# A minibinder against cytochrome c'

The starting design was a 64-residue helical minibinder that lay across the helices of cytochrome c' from Allochromatium vinosum. All structures and binding effects described here were predicted by computation, and none was measured.

Target sequence: AGLSPEEQIETRQAGYEFMGWNMGKIKANLEGEYNAAQVEAAANVIAAIANSGMGALYGPGTDKNVGDVKTRVKPEFFQNMEDVGKIAREFVGAANTLAEVAATGEAEAVKTAFGDVGAACKSCHEKYRAK

Starting binder sequence: MSPKEILEYAKNNPNLSKEEKEAILDYLFKYYPDDPEFRSYPGLSDLFITFYEDLEDFYDLFRF

Structure prediction before any mutation:
């Protein structure tokens, strides 16, 4: 059974929120004492969500607010799906790399991959997210 | 200023305000999103780590 437009927006926003929380744990580890197990766990969550098929949560009617559920996605997102797909693949690749390097326990490699994930998020949001 | 010059300015001025830090990153990602000098800059991860001192601002980076 499919999700309603409201449920699609809520579900994708929950996914982004949870990824952000886990990125925050990695950030804290890079700023302080590095706990390789915690970083690997966080990175695996981010990669799992990135690979979960979130594109299915952008169906008809999800390009605007639905009732009290607010979305920040711009209409241009839905009008430029080839570019959105390219950026999404870059994000997924960065998330996969972050999980791979996190498994090695090498904090400097994680730091680099962390930055690449952040850059992918920011580059998409500058094109397709309303303030 | 080139993207590299802007990034080096940010690196060399750690006391920039929260608003100035965010404006620098917003500008670079708005106007130079695919610029190889910008995207390959080795210190870019340091900027994401250090520029978002407020965790709510950091979490907002991922909200869509």
């Amino acid at each position: 059974a499919g999700l309603s437009p409201e449920e699609q927006i809520e579900t994708r926003q929950a996914g982004y929120e949870f990824m952000g929380w886990n990125m925050g744990k990695i950030k804290a580890n890079l700023e302080g004492e590095y706990n390789a197990a915690q970083v690997e766990a966080a990175a695996n969550v981010i990669a799992a969500i990135a690979n979960s098929g979130m594109g299915a949560l952008y169906g008809p009617g999800t390009d605007k607010n639905v009732g009290d559920v607010k979305t920040r996605v711009k209409p241009e997102f839905f009008q430029n799906m080839e570019d959105v797909g390219k950026i999404a693949r870059e994000f997924v690749g960065a998330a996969n790399t972050l999980a791979e390097v996190a498994a090695t326990g090498e904090a400097e490699a994680v730091k680099t991959a962390f930055g690449d994930v952040g850059a992918a998020c920011k580059s998409c949001h500058e094109k397709y997210r309303a303030k | 200023m080139s993207p590299k010059e802007i990034l080096e300015y940010a690196k060399n001025n750690p006391n920039l305000s929260k608003e100035e830090k965010e404006a620098i990153l917003d500008y670079l990602f708005k106007y130079y999103p695919d610029d190889p000098e910008f995207r390959s800059y080795p210190g870019l991860s340091d900027l994401f780590i250090t520029f978002y001192e407020d965790l709510e601002d950091f979490y907002d980076l991922f909200r869509f």

The binder's helix 2 ran past target K122 and E126, while helix 4 set F48 against target G118 and A119, and I49 against target L30 and F114. Helix 5 spread F58, Y59 and F62 over the surface around target G20 and M23. The terminal F64 lay among target Y16, Y58, F77 and Y128. Each candidate was made from the best design so far, the parent sequence, and compared with it.

## Helix 4 and the charged rim

Introduced together, P33G and I49L were a predicted improvement for binding. In a binder loop, P33 had made no steady target contact, and G33 only grazed target S123. In helix 4, L49 kept the backbone hydrogen bond to target K27 and the packing against L30, K111 and F114, but leaned on K27 in place of E31. Binder D34 gained a salt bridge with target K127, and binder F48 reached target G115. A more flexible loop may have helped D34 find its partner, though neither substitution was tested alone. Both were carried forward.

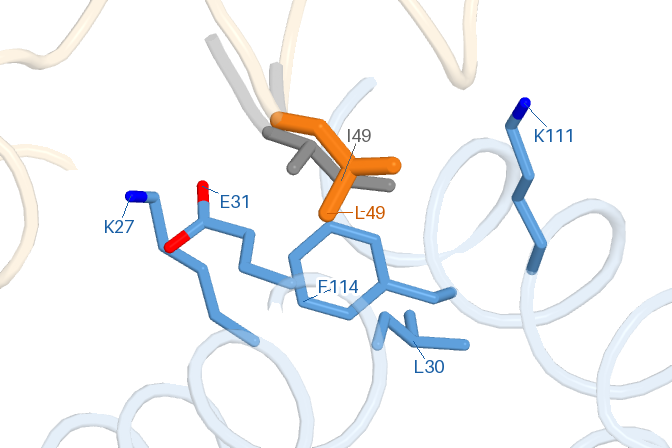
I49L is shown with the old side chain in gray, the new one in orange, and target K27, L30, E31, K111 and F114 in blue. Throughout, dashed lines are the polar contacts of just the one model drawn; only those that persist from model to model count as bonds in the text.

The modelled interface after K30E was plausibly less stable, and the parent sequence stayed. In binder helix 2, K30 had just brushed target E126, whereas the glutamate put a negative charge close to that carboxylate. Repulsion in this pose was a reasonable explanation.

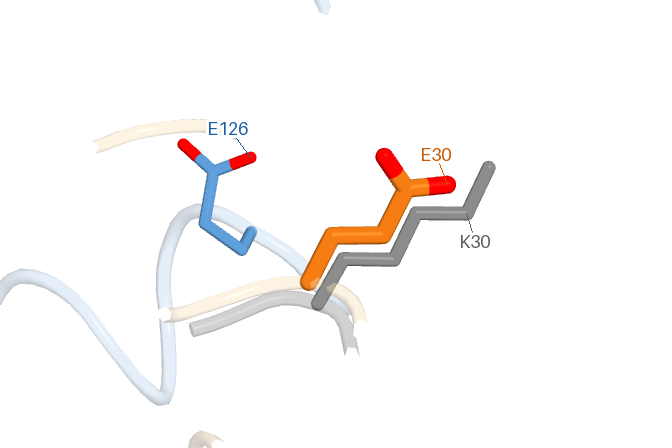
K30E is shown beside target E126.

With R39N and S45E, predicted binding moved sharply downward from the parent sequence. In binder helix 3, R39 had formed a salt bridge with target E90 and rested on A119, while S45 in helix 4 had lain against target K111. The candidate could not be placed reliably and was dropped. Asparagine lacks arginine's charge and reach, which may have mattered, but the larger, acidic E45 could also have been responsible.

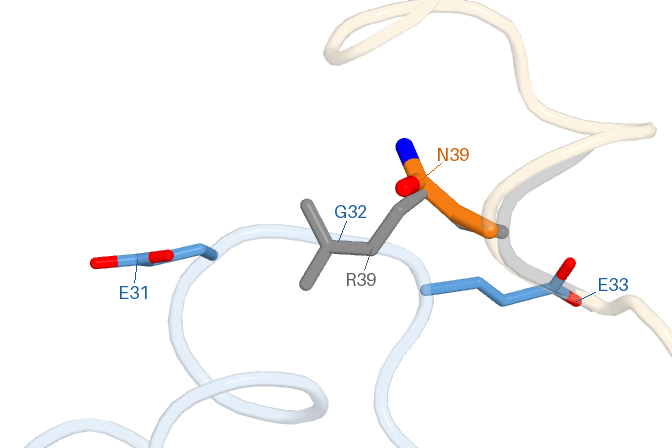
R39N is shown with target E31, G32 and E33, the old binder laid onto the new pose.

The candidate carrying K30E and S45A was predicted to bind much like the parent sequence, and was not kept. Binder A45 lay against target K111 as serine had, and binder F29 lost its packing on target E126. This time binder E30 only skimmed E126, so any repulsion from K30E seemed to depend on context.

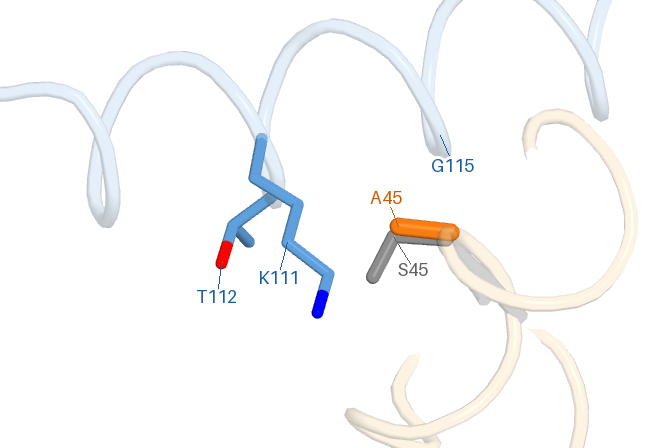
S45A is shown with target K111, T112 and G115.

## Helix 5 and the flanking contacts

When F58Q and L61Y were applied, contact with the target was expected to weaken greatly. Both sat in binder helix 5, where F58 had covered target M23, G24, K27 and F114. Binder L61 had packed against target K122 and made a backbone hydrogen bond to H125. No trustworthy pose emerged, and the pair was discarded. A polar glutamine was probably a poor cover for that largely nonpolar patch, although the tyrosine may also have been hard to accommodate.

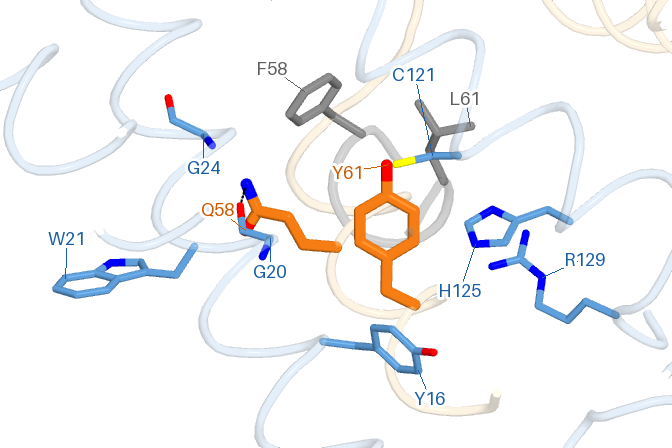
L61Y and F58Q are shown with target Y16, G20, W21, G24, C121, H125 and R129, the old binder laid onto the new pose.

Next to the parent sequence, the variant with G33P and E56D was predicted to bind worse. The restored binder proline packed against target K127, while binder D34 traded its salt bridge with K127 for one with target K86. Binder Y52 gained a hydrogen bond to target K122, but binder R39 and F48 lost packing on target A119 and G115, respectively. Position 56 in helix 5 made no steady contact with either side chain. That pointed toward the loop without proving it, and G33 and E56 stayed.

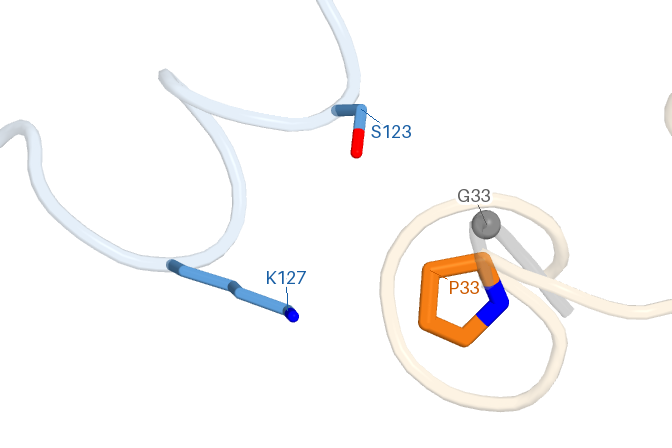
G33P is shown with target S123 and K127.

Introduced alone, S45A was a slight setback for predicted binding. Alanine still rested on target K111, but several contacts shifted elsewhere: binder D34 again moved from target K127 to K86, and binder Y59 came off target W21. The local packing did not explain why losing a hydroxyl should matter. Serine was retained.

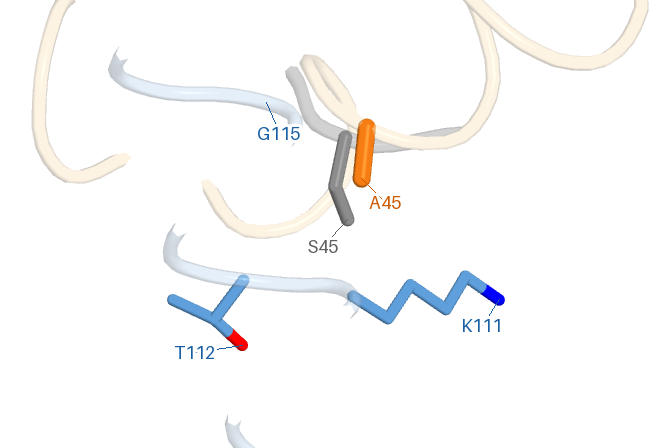
S45A is shown beside target K111, T112 and G115.

After D46E and F62S, the computed interface was plausibly less stable. In binder helix 4, D46 had formed a salt bridge with target K111, and in helix 5, F62 had lain over target G20, M23 and C121. The new pose was too uncertain to read. Glutamate preserved the charge whereas serine removed a whole ring, making F62S the likelier cause, though it was not isolated. Neither substitution was kept.

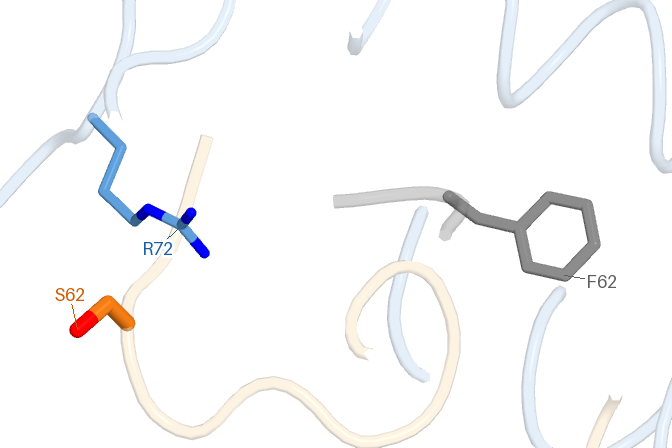
F62S is shown with target R72, the old binder laid onto the new pose.

## The nonpolar faces of helices 4 and 5

Modelled binding after L49M and T50E moved downward relative to the parent sequence. Binder L49 had sat among target K27, L30, K111 and F114, while its neighbour T50 had no lasting target contact. That patch may have preferred a branched side chain to flexible methionine, or the new charge may have disturbed helix 4. With no dependable pose, the cause stayed open, and the pair was set aside.

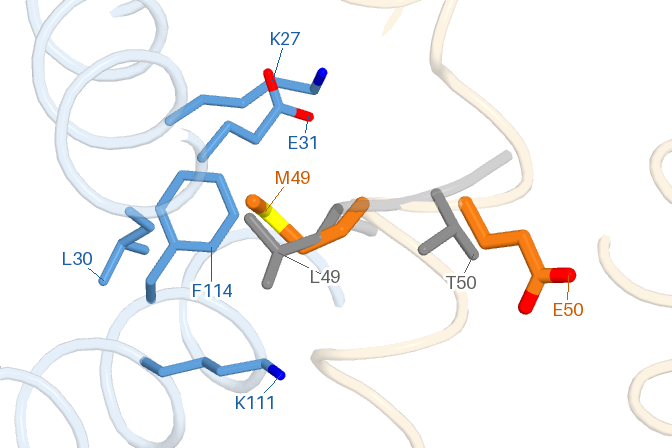
L49M and T50E are shown with target K27, L30, E31, K111 and F114.

With F48M and L55E, the binder was predicted to hold the target more loosely. Binder F48 had covered target G115, G118, A119 and K122, where small residues leave room for a flat ring against the helix. Methionine may have covered that surface less well. Binder L55 in helix 5 had no steady target contact, but could have supported the binder's own fold. The candidate's placement was unresolved, and the parent sequence stood.

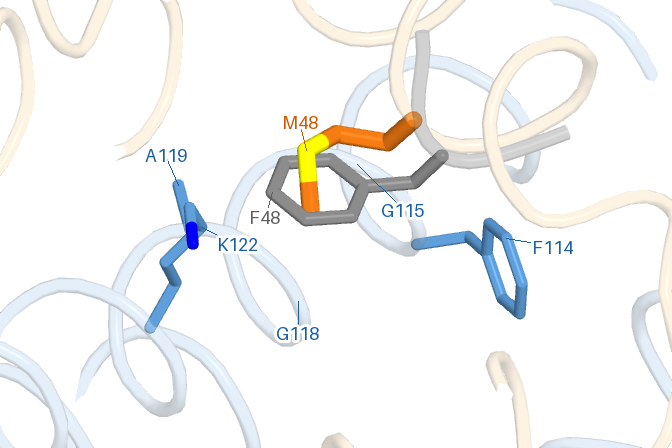
F48M is shown with target F114, G115, G118, A119 and K122.

When S45N and L61F were applied, the hold on the target was expected to weaken. Binder N45 packed against target T112 in place of K111. Binder F61 kept leucine's contacts and added packing on target C121 and H125, plus a backbone hydrogen bond to R129. Elsewhere, binder L25, K30 and L47 gained packing, while D26, R39 and F48 lost some. A richer set of contacts at one position thus did not ensure a better prediction, and the pair was dropped.

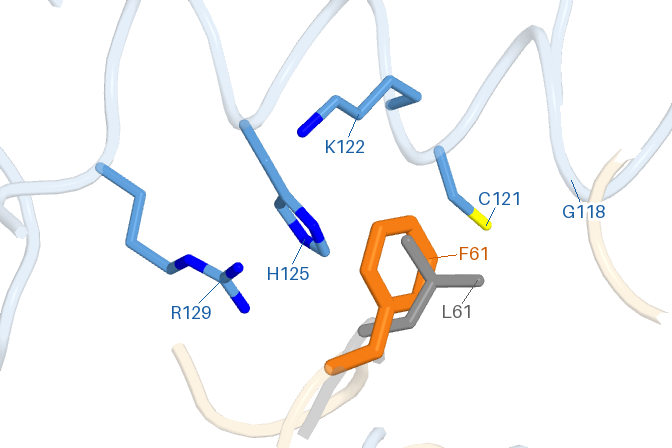
L61F is shown with target G118, C121, K122, H125 and R129.

## The contact face and the scaffold behind it

Next to the parent sequence, the variant with K4R and F51A was predicted to bind about equally well. Neither binder position, in helices 1 and 4 respectively, touched the target steadily before or after, which may explain the tolerance. The binder gained contacts with target K122 and lost packing on E126 and G115. The substitutions were not adopted.

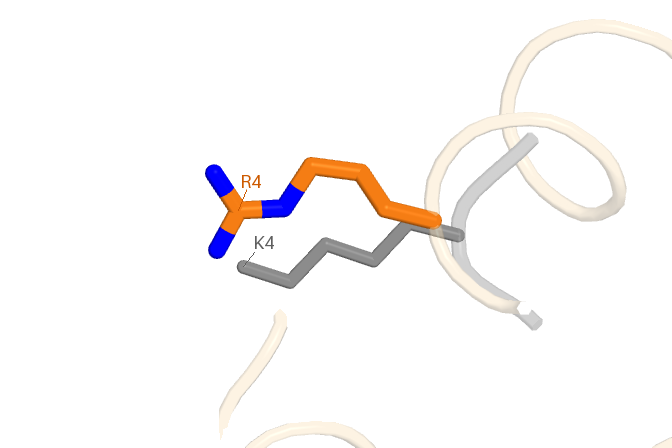
K4R is shown with no target residue close enough to draw.

Introduced together, P3I and I6V were a roughly neutral change for predicted binding. Both lay in binder helix 1, away from the target with either set of side chains. Binder D26 and F29 lost packing on target E126, and binder F48 on target G115, at no apparent cost. The parent sequence remained.

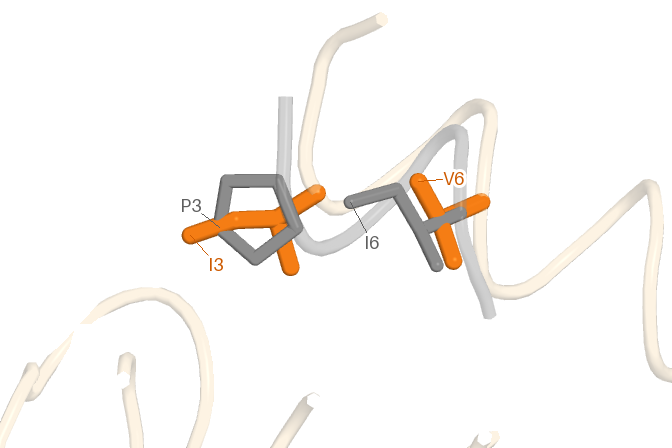
P3I and I6V are shown with no target residue near enough to draw.

The modelled interface after F38L and L49I was plausibly more stable, and both substitutions were carried forward. Position 38 in binder helix 3 made no steady target contact as either residue. Binder I49 recovered its original packing on target L30, E31, K111 and F114, keeping the backbone hydrogen bond to K27. The same peripheral packing was lost as in the preceding candidate, so the contacts offered no clear reason for the gain. L38 may have adjusted the binder's interior, but it was not tested alone.

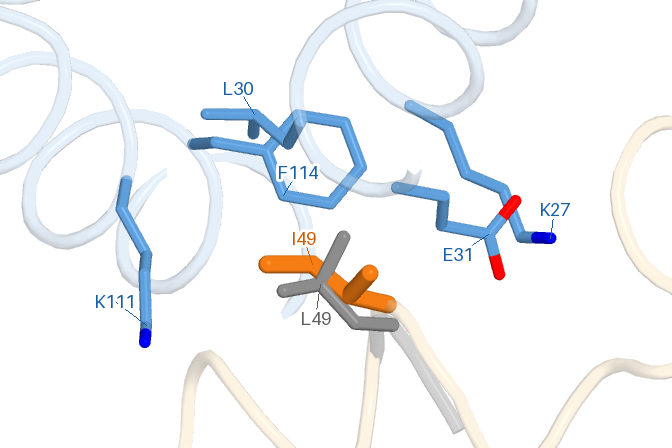
L49I is shown with target K27, L30, E31, K111 and F114.

After P3L, predicted binding moved upward relative to the new parent sequence, and the substitution was kept. Neither proline nor leucine at this helix 1 position made steady contact with the target. The gain belonged to this substitution, but the contacts did not explain it. Leucine favors helices more than proline or isoleucine does, so an indirect effect on the binder's fold was conceivable.

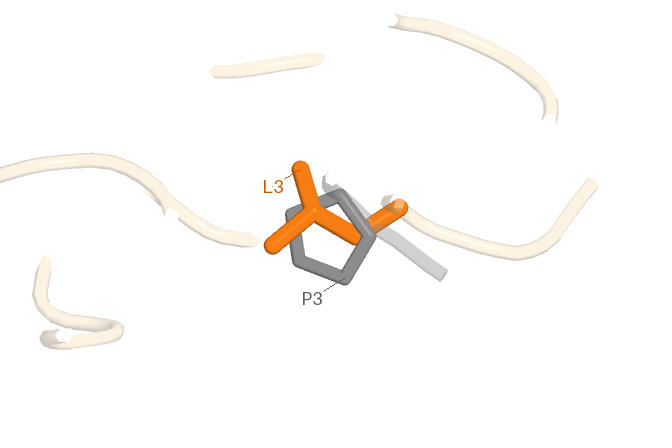
P3L is shown with no target residue within drawing range.

With F58S and F62L, the binder was predicted to hold the target far more loosely, and the pair was rejected. These helix 5 rings had flanked target M23, with F58 reaching target G24, K27 and F114, and F62 reaching target G20 and C121. No reliable pose remained. Lost aromatic coverage was the likely reason, in keeping with the earlier candidates that replaced either ring.

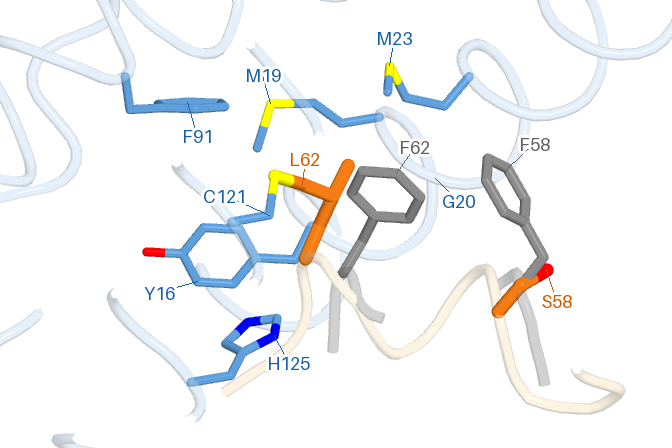
F62L and F58S are shown with target Y16, M19, G20, M23, F91, C121 and H125.

## The whole interface

The best design carried P3L, P33G and F38L, with position 49 back at isoleucine. It was predicted to bind far better than the start, with moderate confidence in its interface.

Final binder sequence: MSLKEILEYAKNNPNLSKEEKEAILDYLFKYYGDDPELRSYPGLSDLFITFYEDLEDFYDLFRF

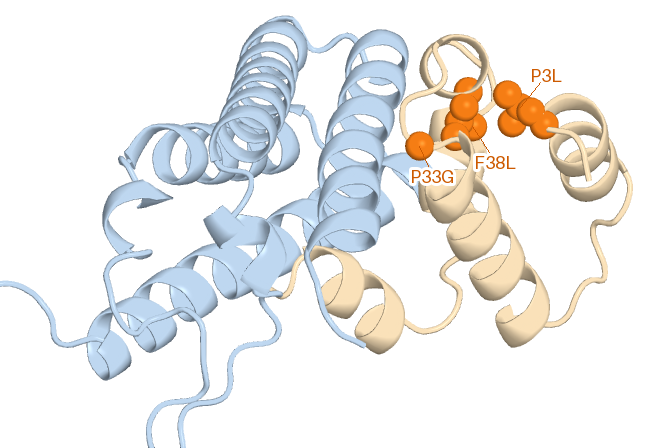
The final complex is shown with the target in pale blue, the binder in pale orange, and the side chains changed by P3L, P33G and F38L as orange spheres.

The predictions favored aromatic rings at binder positions 48, 58 and 62, over the glycine-bearing stretches of the target helices, and a branched aliphatic residue at 49 beside target L30 and F114. Every candidate that departed from this fared worse, although each carried two substitutions. Binder Y59 and F64 extended the packing but were never varied.

Around that core, the favored design paired binder D26, D34, D46 and D60 with target lysines and arginines, and binder R39 and R63 with target E90 and E17. The predictions also leaned toward glycine at binder position 33, serine at 45 and leucine at 61, and, away from the interface, leucine at 3 and possibly 38. They argued against shrinking the central rings and, more tentatively, against enlarging binder residues 45 or 61, giving up R39, or bringing another acid close to target E126.